The target is an LTD domain-containing protein from Amphimedon queenslandica: MSSGGDLTLQVTLCETVNIPPYSELETLSSVNDFSSQVGDWLLEDSLLGSKRINATTARAIITPNSHVVVRLINPTDTPVTIYKSTRVASITKLPQVNLCGVSQSTAIP

The starting binder is a nanobody: QVQLVESGGGLVQAGGSLRLSCAASGSLFNRFSMGWYRQAPGKQREVVATSFPRFPNVYADSVKGRFTISRDNDKNTVDLQMNNLKPEDTADYYCRAYRARNDYDPEEYWGQGTQVTVSS

The predicted pose of the binder on its target:
Amino acid sequence: MSSGGDLTLQVTLCETVNIPPYSELETLSSVNDFSSQVGDWLLEDSLLGSKRINATTARAIITPNSHVVVRLINPTDTPVTIYKSTRVASITKLPQVNLCGVSQSTAIP
Amino acid sequence: QVQLVESGGGLVQAGGSLRLSCAASGSLFNRFSMGWYRQAPGKQREVVATSFPRFPNVYADSVKGRFTISRDNDKNTVDLQMNNLKPEDTADYYCRAYRARNDYDPEEYWGQGTQVTVSS
């Protein structure tokens, strides 16, 4: 549930990236207007509605910093370029109810 | 290094089904995008299906509704269930693992393939 009082911060790419067809890329991004924040936040895609960019930013639960790593996914058959400073995601503070978070990966047996 | 080994190929009549399996050895399987590709004799290799970590699967138009990709992070396998097979599905089928991080060279691994032949 989002309310009109919840804080939302924009996340923009630090560098221009190229993503091959049917591929993904983890890349560093900047949290705009970041100030000291606590707790877990939900990172969500801001690209899906764009008719000019055929890529998606994967959802994640993060502890925000001035920079975060985002995962960009190109699900199409053509390469995608996303330019520096493009808004690729937004982050909003999660409510205090428990949500399933992103786990650390375990060693592959 | 990640090694990929495909299995499950063979000869099947049109309308039949096969299940291909790709077993991965090496680290961090759950962080790789996994895909199935195919190459018919004299043709270019083409995508069949892609499984992205925590994202919906993507399929080539020619196989939508007939093929299903699935991933098992506990067994480090990615499978391709192929139903209602047609002669045009005849090809070598290859497993792909791909991971990229901006400050590192991309990691891309391919298996050696498994042959599928669909007879009329």

The site centers on a target strand running from Y22 to T27, which carries the acidic E24 and E26, and on nearby T56, R71, I73 and P75. From the nanobody's CDR2 loop, F52, F55 and V58 cover a largely hydrophobic patch around target Y22, I73 and P75. In CDR3, A100 and N102 pair their backbones with that of target E26, while S33 in CDR1 hydrogen-bonds to target E24.

Numbering runs sequentially along each chain, without an antibody scheme, and every replacement is in the binder. All structures and outcomes here come from computation, with no binding experiment behind them.

## Round 1: Across the loops

What does R31->I/F52->R/F55->Y/Y98->F do to the starting design? It is predicted to weaken binding greatly, and no reliable pose emerges. Binder F52 had rested against target Y22, S23, I73 and P75, so a charge there is a plausible culprit, though the four replacements cannot be separated.

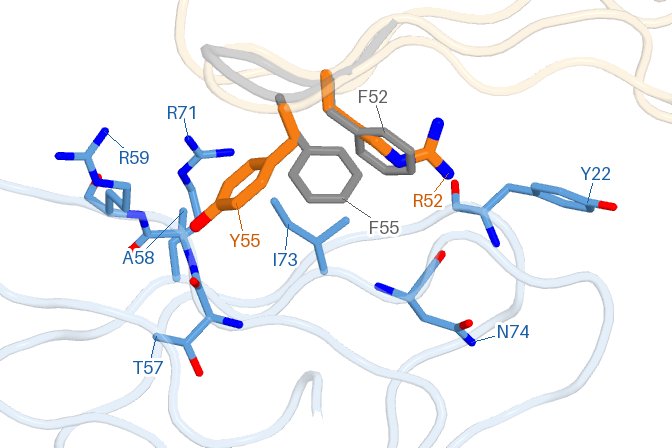
F52->R/F55->Y is overlaid on the earlier pose near target Y22, R71 and I73, with old side chains gray, new ones orange and target residues blue. The close-ups each come from a single predicted structure, whose polar contacts are dashed; the discussion ignores those that don't recur across predictions.

## Round 2: Leucine at 52

How does F52->L fare alone? It is predicted to destabilize the complex severely, leaving the binder's placement uncertain. Leucine is still hydrophobic, which suggests that the patch around target Y22 and P75 also favors the size and flat face of a ring.

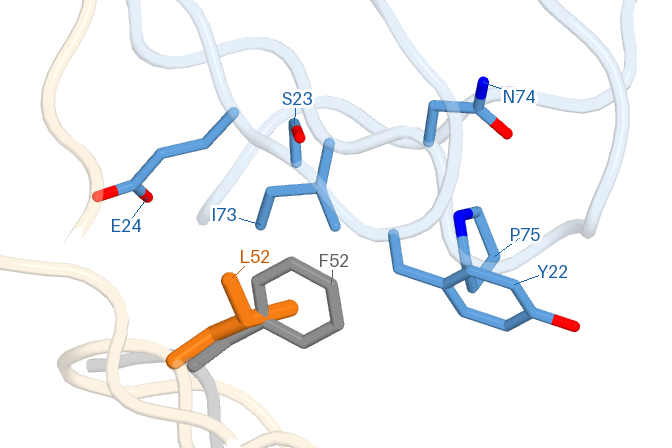
F52->L is shown among target Y22, S23, I73 and P75.

## Round 3: A ring in CDR1

What follows from S33->F? The variant is expected to be a much weaker binder, with no dependable pose. Phenylalanine lacks the hydroxyl that bonded to target E24, and its bulk probably crowds the strand.

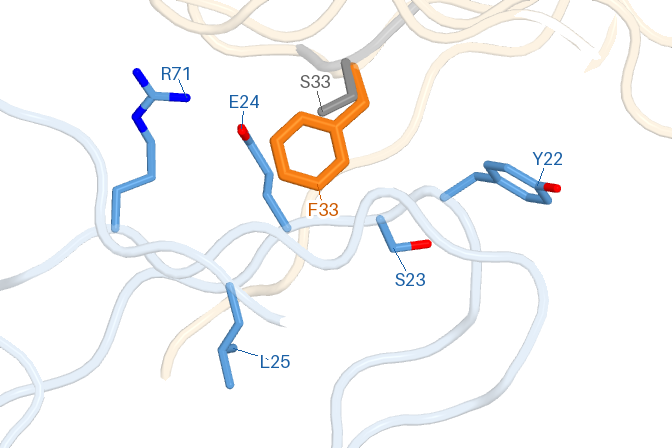
S33->F is laid onto the earlier pose beside target S23, E24 and L25.

## Round 4: More polar side chains

How does the complex respond to S33->H/F52->R/F55->Y/V58->T? The set is predicted to destabilize it greatly, and the new contacts cannot be assigned. It enlarges binder position 33 and adds polarity over target Y22, I73 and P75, either of which could spoil the fit.

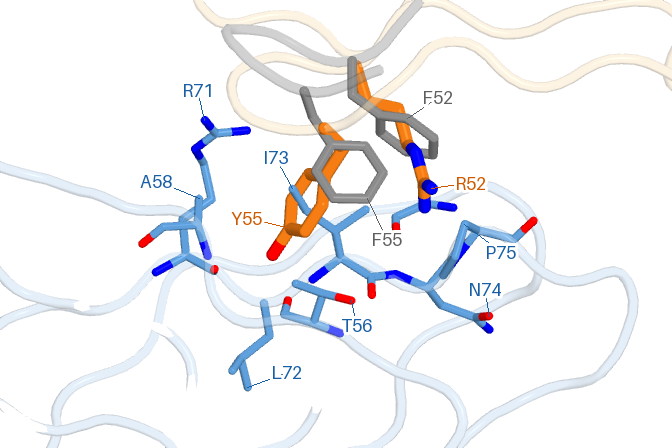
F52->R/F55->Y is superimposed on the earlier pose near target T56, I73 and P75.

## Round 5: Glycine at 55

What happens with F55->G? It is predicted to weaken binding. The ring lay against target T56 and I73, whereas glycine only grazes I73, so lost packing is a likely cause. Binder R96 also gives up its hydrogen bonds to target Y22 and S23. The starting design is still the current lead.

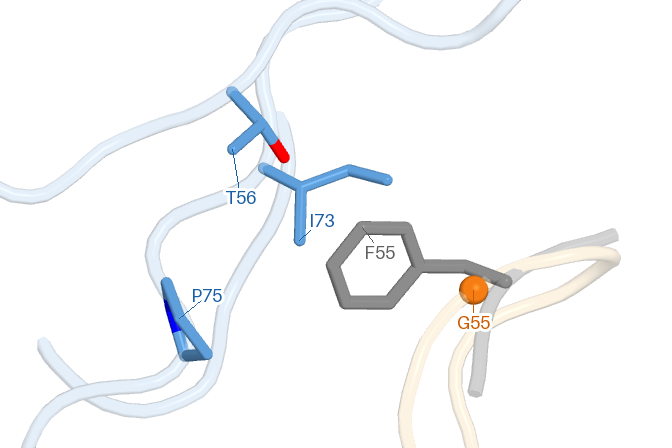
F55->G appears with target T56, I73 and P75.

## Round 6: Arginine at 53

What is the effect of P53->R in CDR2? It is predicted to strengthen binding, and the variant becomes the current lead. Proline offered only a backbone hydrogen bond to target R71. Arginine keeps that, adds one to target E24, packs against both residues and forms salt bridges with target E24 and E26. These gains appear to outweigh the nearby positive charge of target R71 and the loss of binder S33's hydrogen bond, which gives way to simple packing.

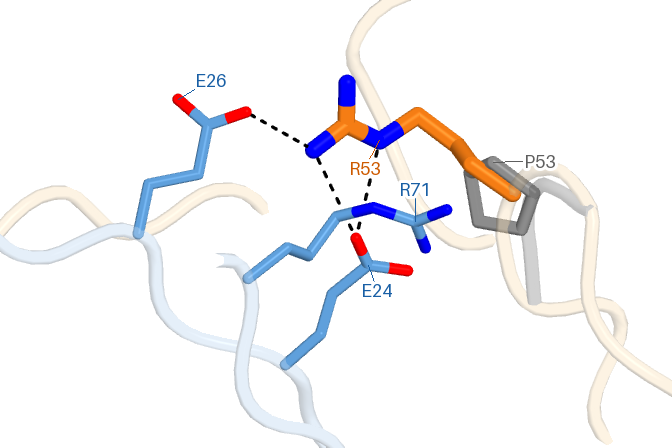
P53->R is drawn with target E24, E26 and R71.

## Round 7: Moving the aromatics

Where does S33->Y/F55->L/Y98->K/N102->Y take the design? It is expected to be a far weaker binder, without a trustworthy pose. Binder N102 had hydrogen-bonded to target E15 and leaned on T27, and binder Y98 had covered target P20 and S23. Those contacts may matter, but the ring at 33 also recalls round 3.

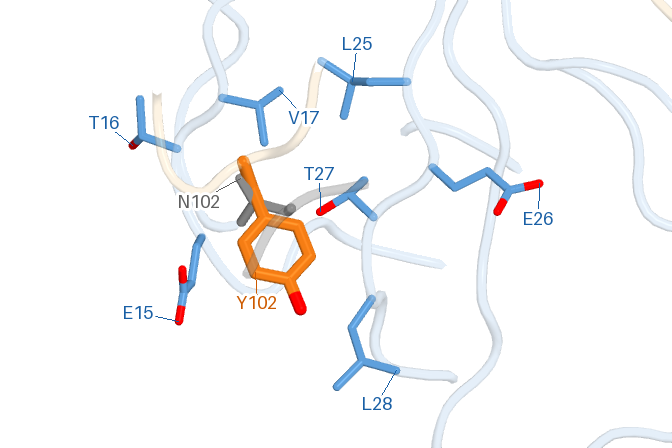
N102->Y is shown near target E15, E26 and T27.

## Round 8: A hydroxyl at 55

Does F55->Y make a difference? Predicted binding stays about the same, and the current lead keeps F55. Tyrosine meets target T56 and I73 just as phenylalanine does, so the ring seems to supply the contact while the hydroxyl is merely accommodated.

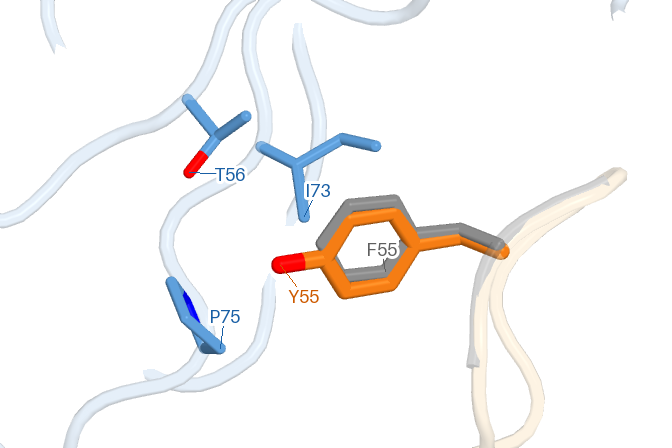
F55->Y sits beside target T56, I73 and P75.

## Round 9: Glycines and a proline

What comes of F55->G/Y98->L/N102->G/D103->P? The combination is predicted to weaken binding sharply, and no clear binding mode remains. It removes the charge of binder D103 from near target E15, but also strips the ring from 55. Glycine and proline may additionally disturb the CDR3 backbone where it pairs with target E26.

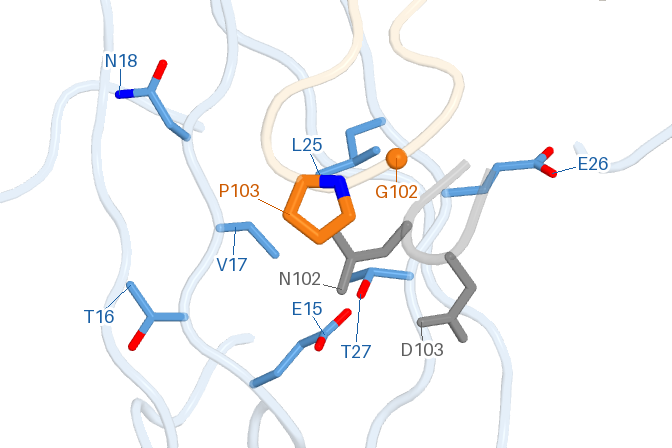
N102->G/D103->P appears near target E15, E26 and T27.

## Round 10: Methionine at 52

How does a flexible chain perform in F52->M? It is predicted to destabilize the complex greatly. Methionine reaches target S23, I73 and P75 but loses Y22 and E24. The neighbors adjust too: binder T50 now meets target Y22, binder R53 loses its packing and backbone bond with target E24, and binder F55 trades target T56 for P75. The ring at 52 seems to help position the whole loop.

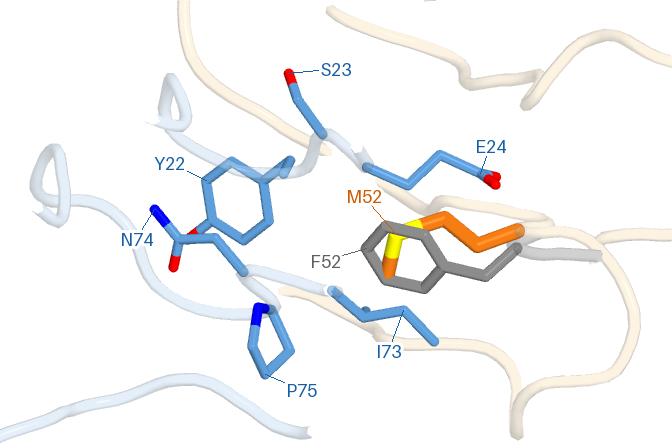
F52->M is shown among target Y22, E24, I73 and P75.

## Round 11: Small hydroxyls and a leucine

What results from S33->T/R53->S/Y98->L/N102->S? The variant is expected to bind about as well as the current lead and is not carried forward. Binder S53 lacks arginine's salt bridges but hydrogen-bonds to target E24 and R71. Binder T33 bonds to target E24, binder S102 to target T27, and binder R99 gains a salt bridge to target E26. Gains and losses plausibly cancel.

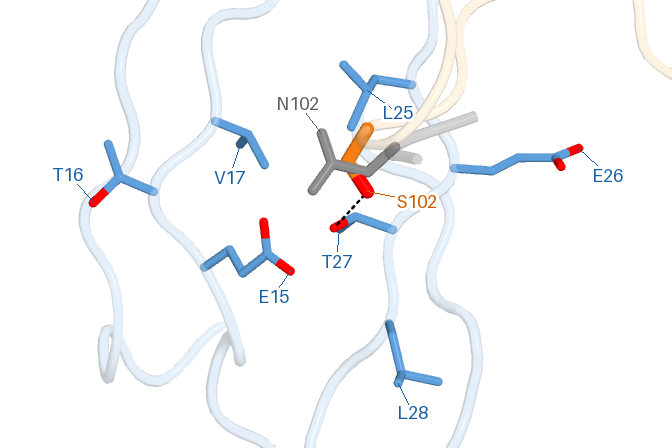
N102->S is drawn with target E15, E26 and T27.

## Round 12: Leucines in CDR2

How does F52->L/R53->S/F55->L/R101->Y compare? It is predicted to weaken binding, and the pose shifts. Binder L52 misses target Y22 and S23, and the salt bridges from 53 disappear. New contacts, including binder Y101 against target E26 and V69 and a salt bridge from binder R31 to target E26, apparently fall short of compensating.

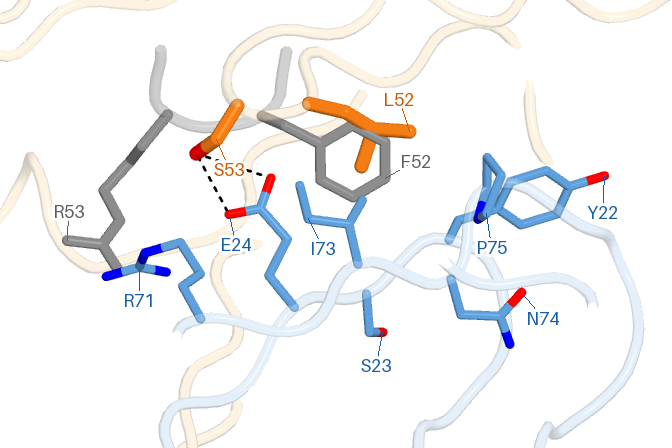
F52->L/R53->S appears with target Y22, E24, R71 and I73.

## Round 13: Fewer arginines

What does R53->N/R54->H/Y98->F/R101->S bring? A large destabilization of the complex is predicted. Binder N53 retains only a backbone bond to target E24. Binder F98 preserves the packing on target P20 and S23, and binder S101 bonds to the backbone of target E26. Shedding three arginines may cost more attraction to the acidic strand than it saves in repulsion from target R71.

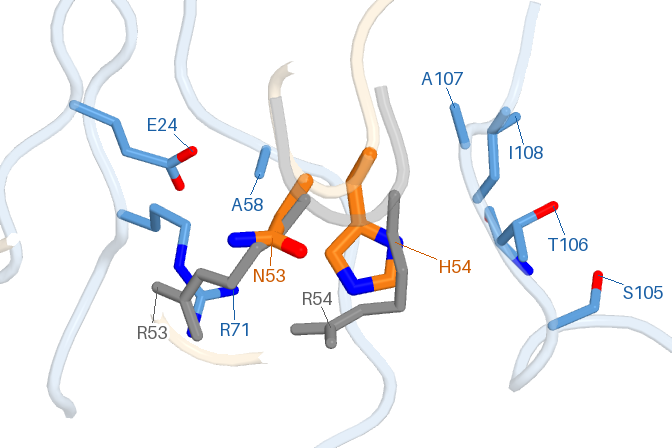
R53->N/R54->H is shown near target E24, A58 and R71.

## Round 14: Along the strand

What happens under S33->T/A100->I/N102->S/E108->D? The set is predicted to stabilize the complex, and all four replacements join R53 in the current lead. Binder T33 both packs and hydrogen-bonds with target E24. Binder I100 reaches target P20 as well as L25, a nonpolar pair suited to a larger hydrophobic side chain. Binder S102 exchanges a hydrogen bond to target E15 for one to T27, and the backbone pairing survives. Position 108 has no lasting contact before or after.

Elsewhere, binder R99 gains a salt bridge to target E26 and binder Y98 bonds to the backbone of target Y22, while binder R96 loses its hydrogen bonds. No single replacement can take the credit.

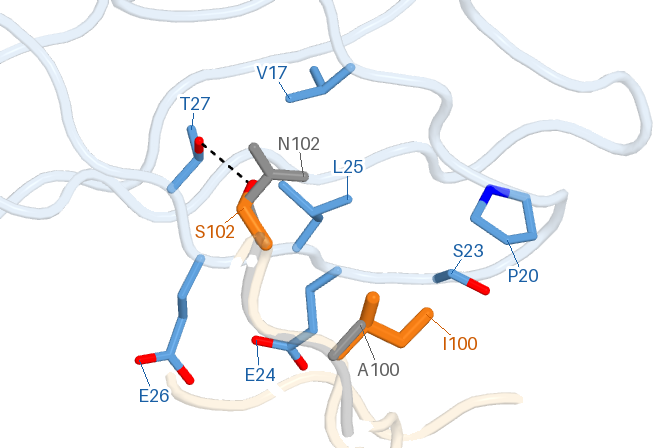
A100->I/N102->S is drawn with target P20, L25, E26 and T27.

## Round 15: Two like charges

What is the outcome of R54->S/N57->T/S102->G/D103->P? The variant is expected to be a weaker binder. Like charges near target R71 and E15 give way to a hydrogen bond and packing, respectively, while binder position 57 still makes no stable contact. However, binder G102 loses target T27, binder R53 loses its backbone bond to target R71, and packing by binder T33 and V58 diminishes. These losses seem to dominate.

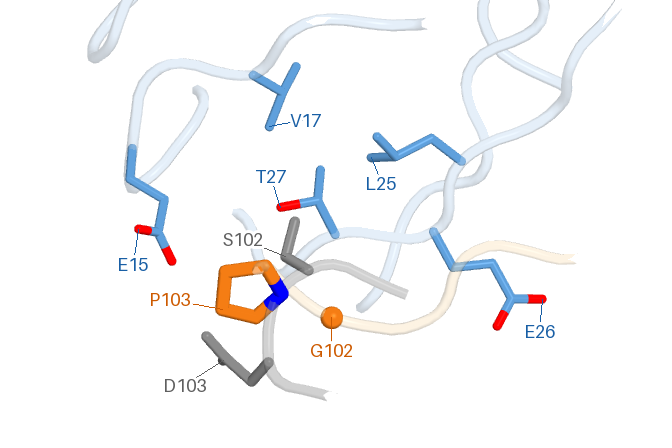
S102->G/D103->P appears beside target E15, E26 and T27.

## Round 16: Lysine at 53

Does R53->K change anything? It is predicted to leave binding essentially unchanged, so R53 stays. Lysine keeps the backbone bonds, the packing and the salt bridge to target E26, though not the one to E24. That second bridge therefore looks dispensable here.

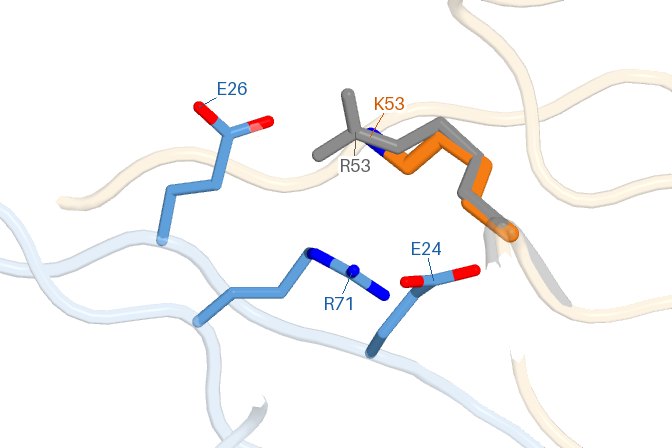
R53->K is shown with target E24, E26 and R71.

## Round 17: Shuffling polarity

How does R53->H/F55->K/I100->T/S102->F turn out? It is predicted to weaken binding drastically, and the binder cannot be placed with confidence. Polar groups replace the hydrophobic contacts with target I73 and L25, arginine's charge is largely lost, and a ring replaces the hydroxyl beside target T27. Any of these could contribute.

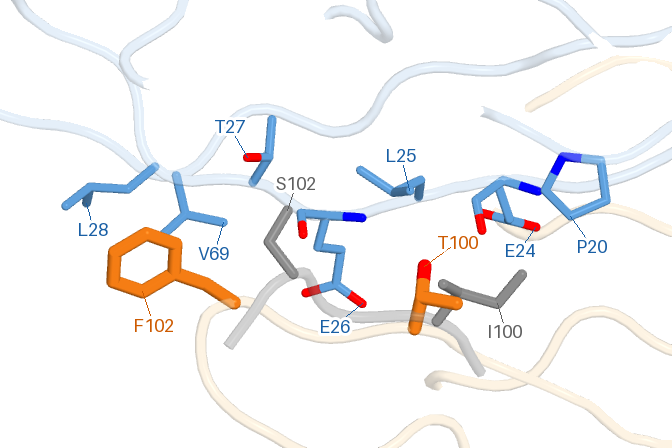
I100->T/S102->F is overlaid on the earlier pose near target P20, L25 and T27.

## Round 18: Tyrosine at 50

What does T50->Y do in CDR2? It is predicted to destabilize the complex greatly. Threonine only brushed target Y22 and tyrosine packs against it, while binder R99 loses its salt bridge to target E26. These contacts do not readily explain so large an effect.

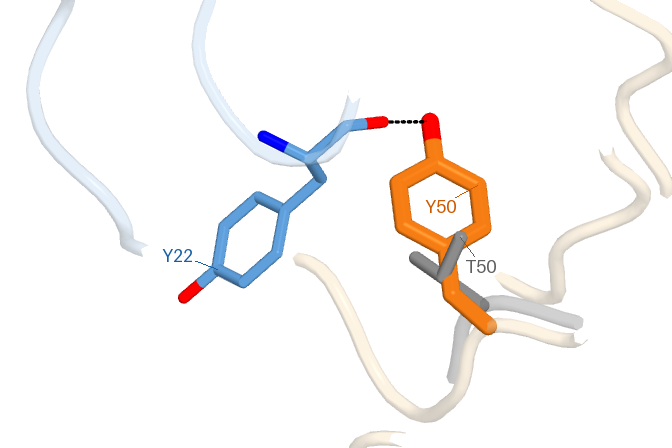
T50->Y is drawn beside target Y22.

## What the target wants

The best design comes from round 14 and carries S33->T/P53->R/A100->I/N102->S/E108->D: QVQLVESGGGLVQAGGSLRLSCAASGSLFNRFTMGWYRQAPGKQREVVATSFRRFPNVYADSVKGRFTISRDNDKNTVDLQMNNLKPEDTADYYCRAYRIRSDYDPEDYWGQGTQVTVSS

It is expected to be a much stronger binder than the starting nanobody, and its interface is modelled with confidence.

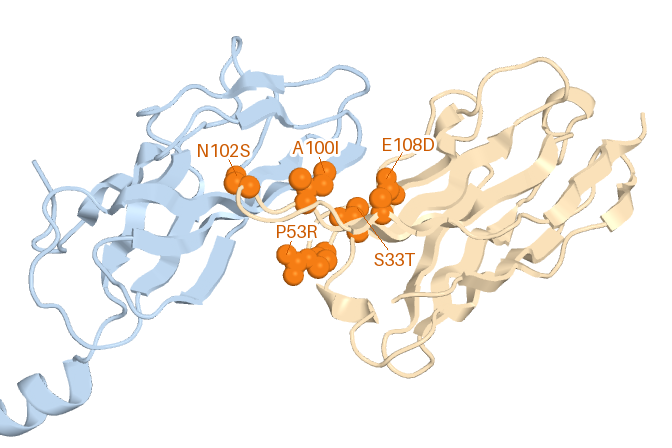
The whole complex shows the target in pale blue and the binder in pale orange, with side chains that differ from the start as orange spheres.

The predictions favor a hydrophobic cover over target Y22, I73 and P75. On the binder, that means phenylalanine at 52 and phenylalanine or tyrosine at 55, supported by V47 and V58. They also favor arginine or lysine at binder position 53, facing target E24 and E26, although serine is tolerated in one combination that adds other polar contacts.

Along the strand, the preferred binder pairs its CDR3 backbone with target E26 and combines small hydroxyl side chains at 33 and 102 with isoleucine at 100, a benefit seen only as a group.

The predictions disfavor rings at binder positions 33 and 50, leucine or methionine at 52, and glycine at 55. Combinations that remove several arginines, put a charge at 52, or place glycine or a ring at 102 also fare poorly.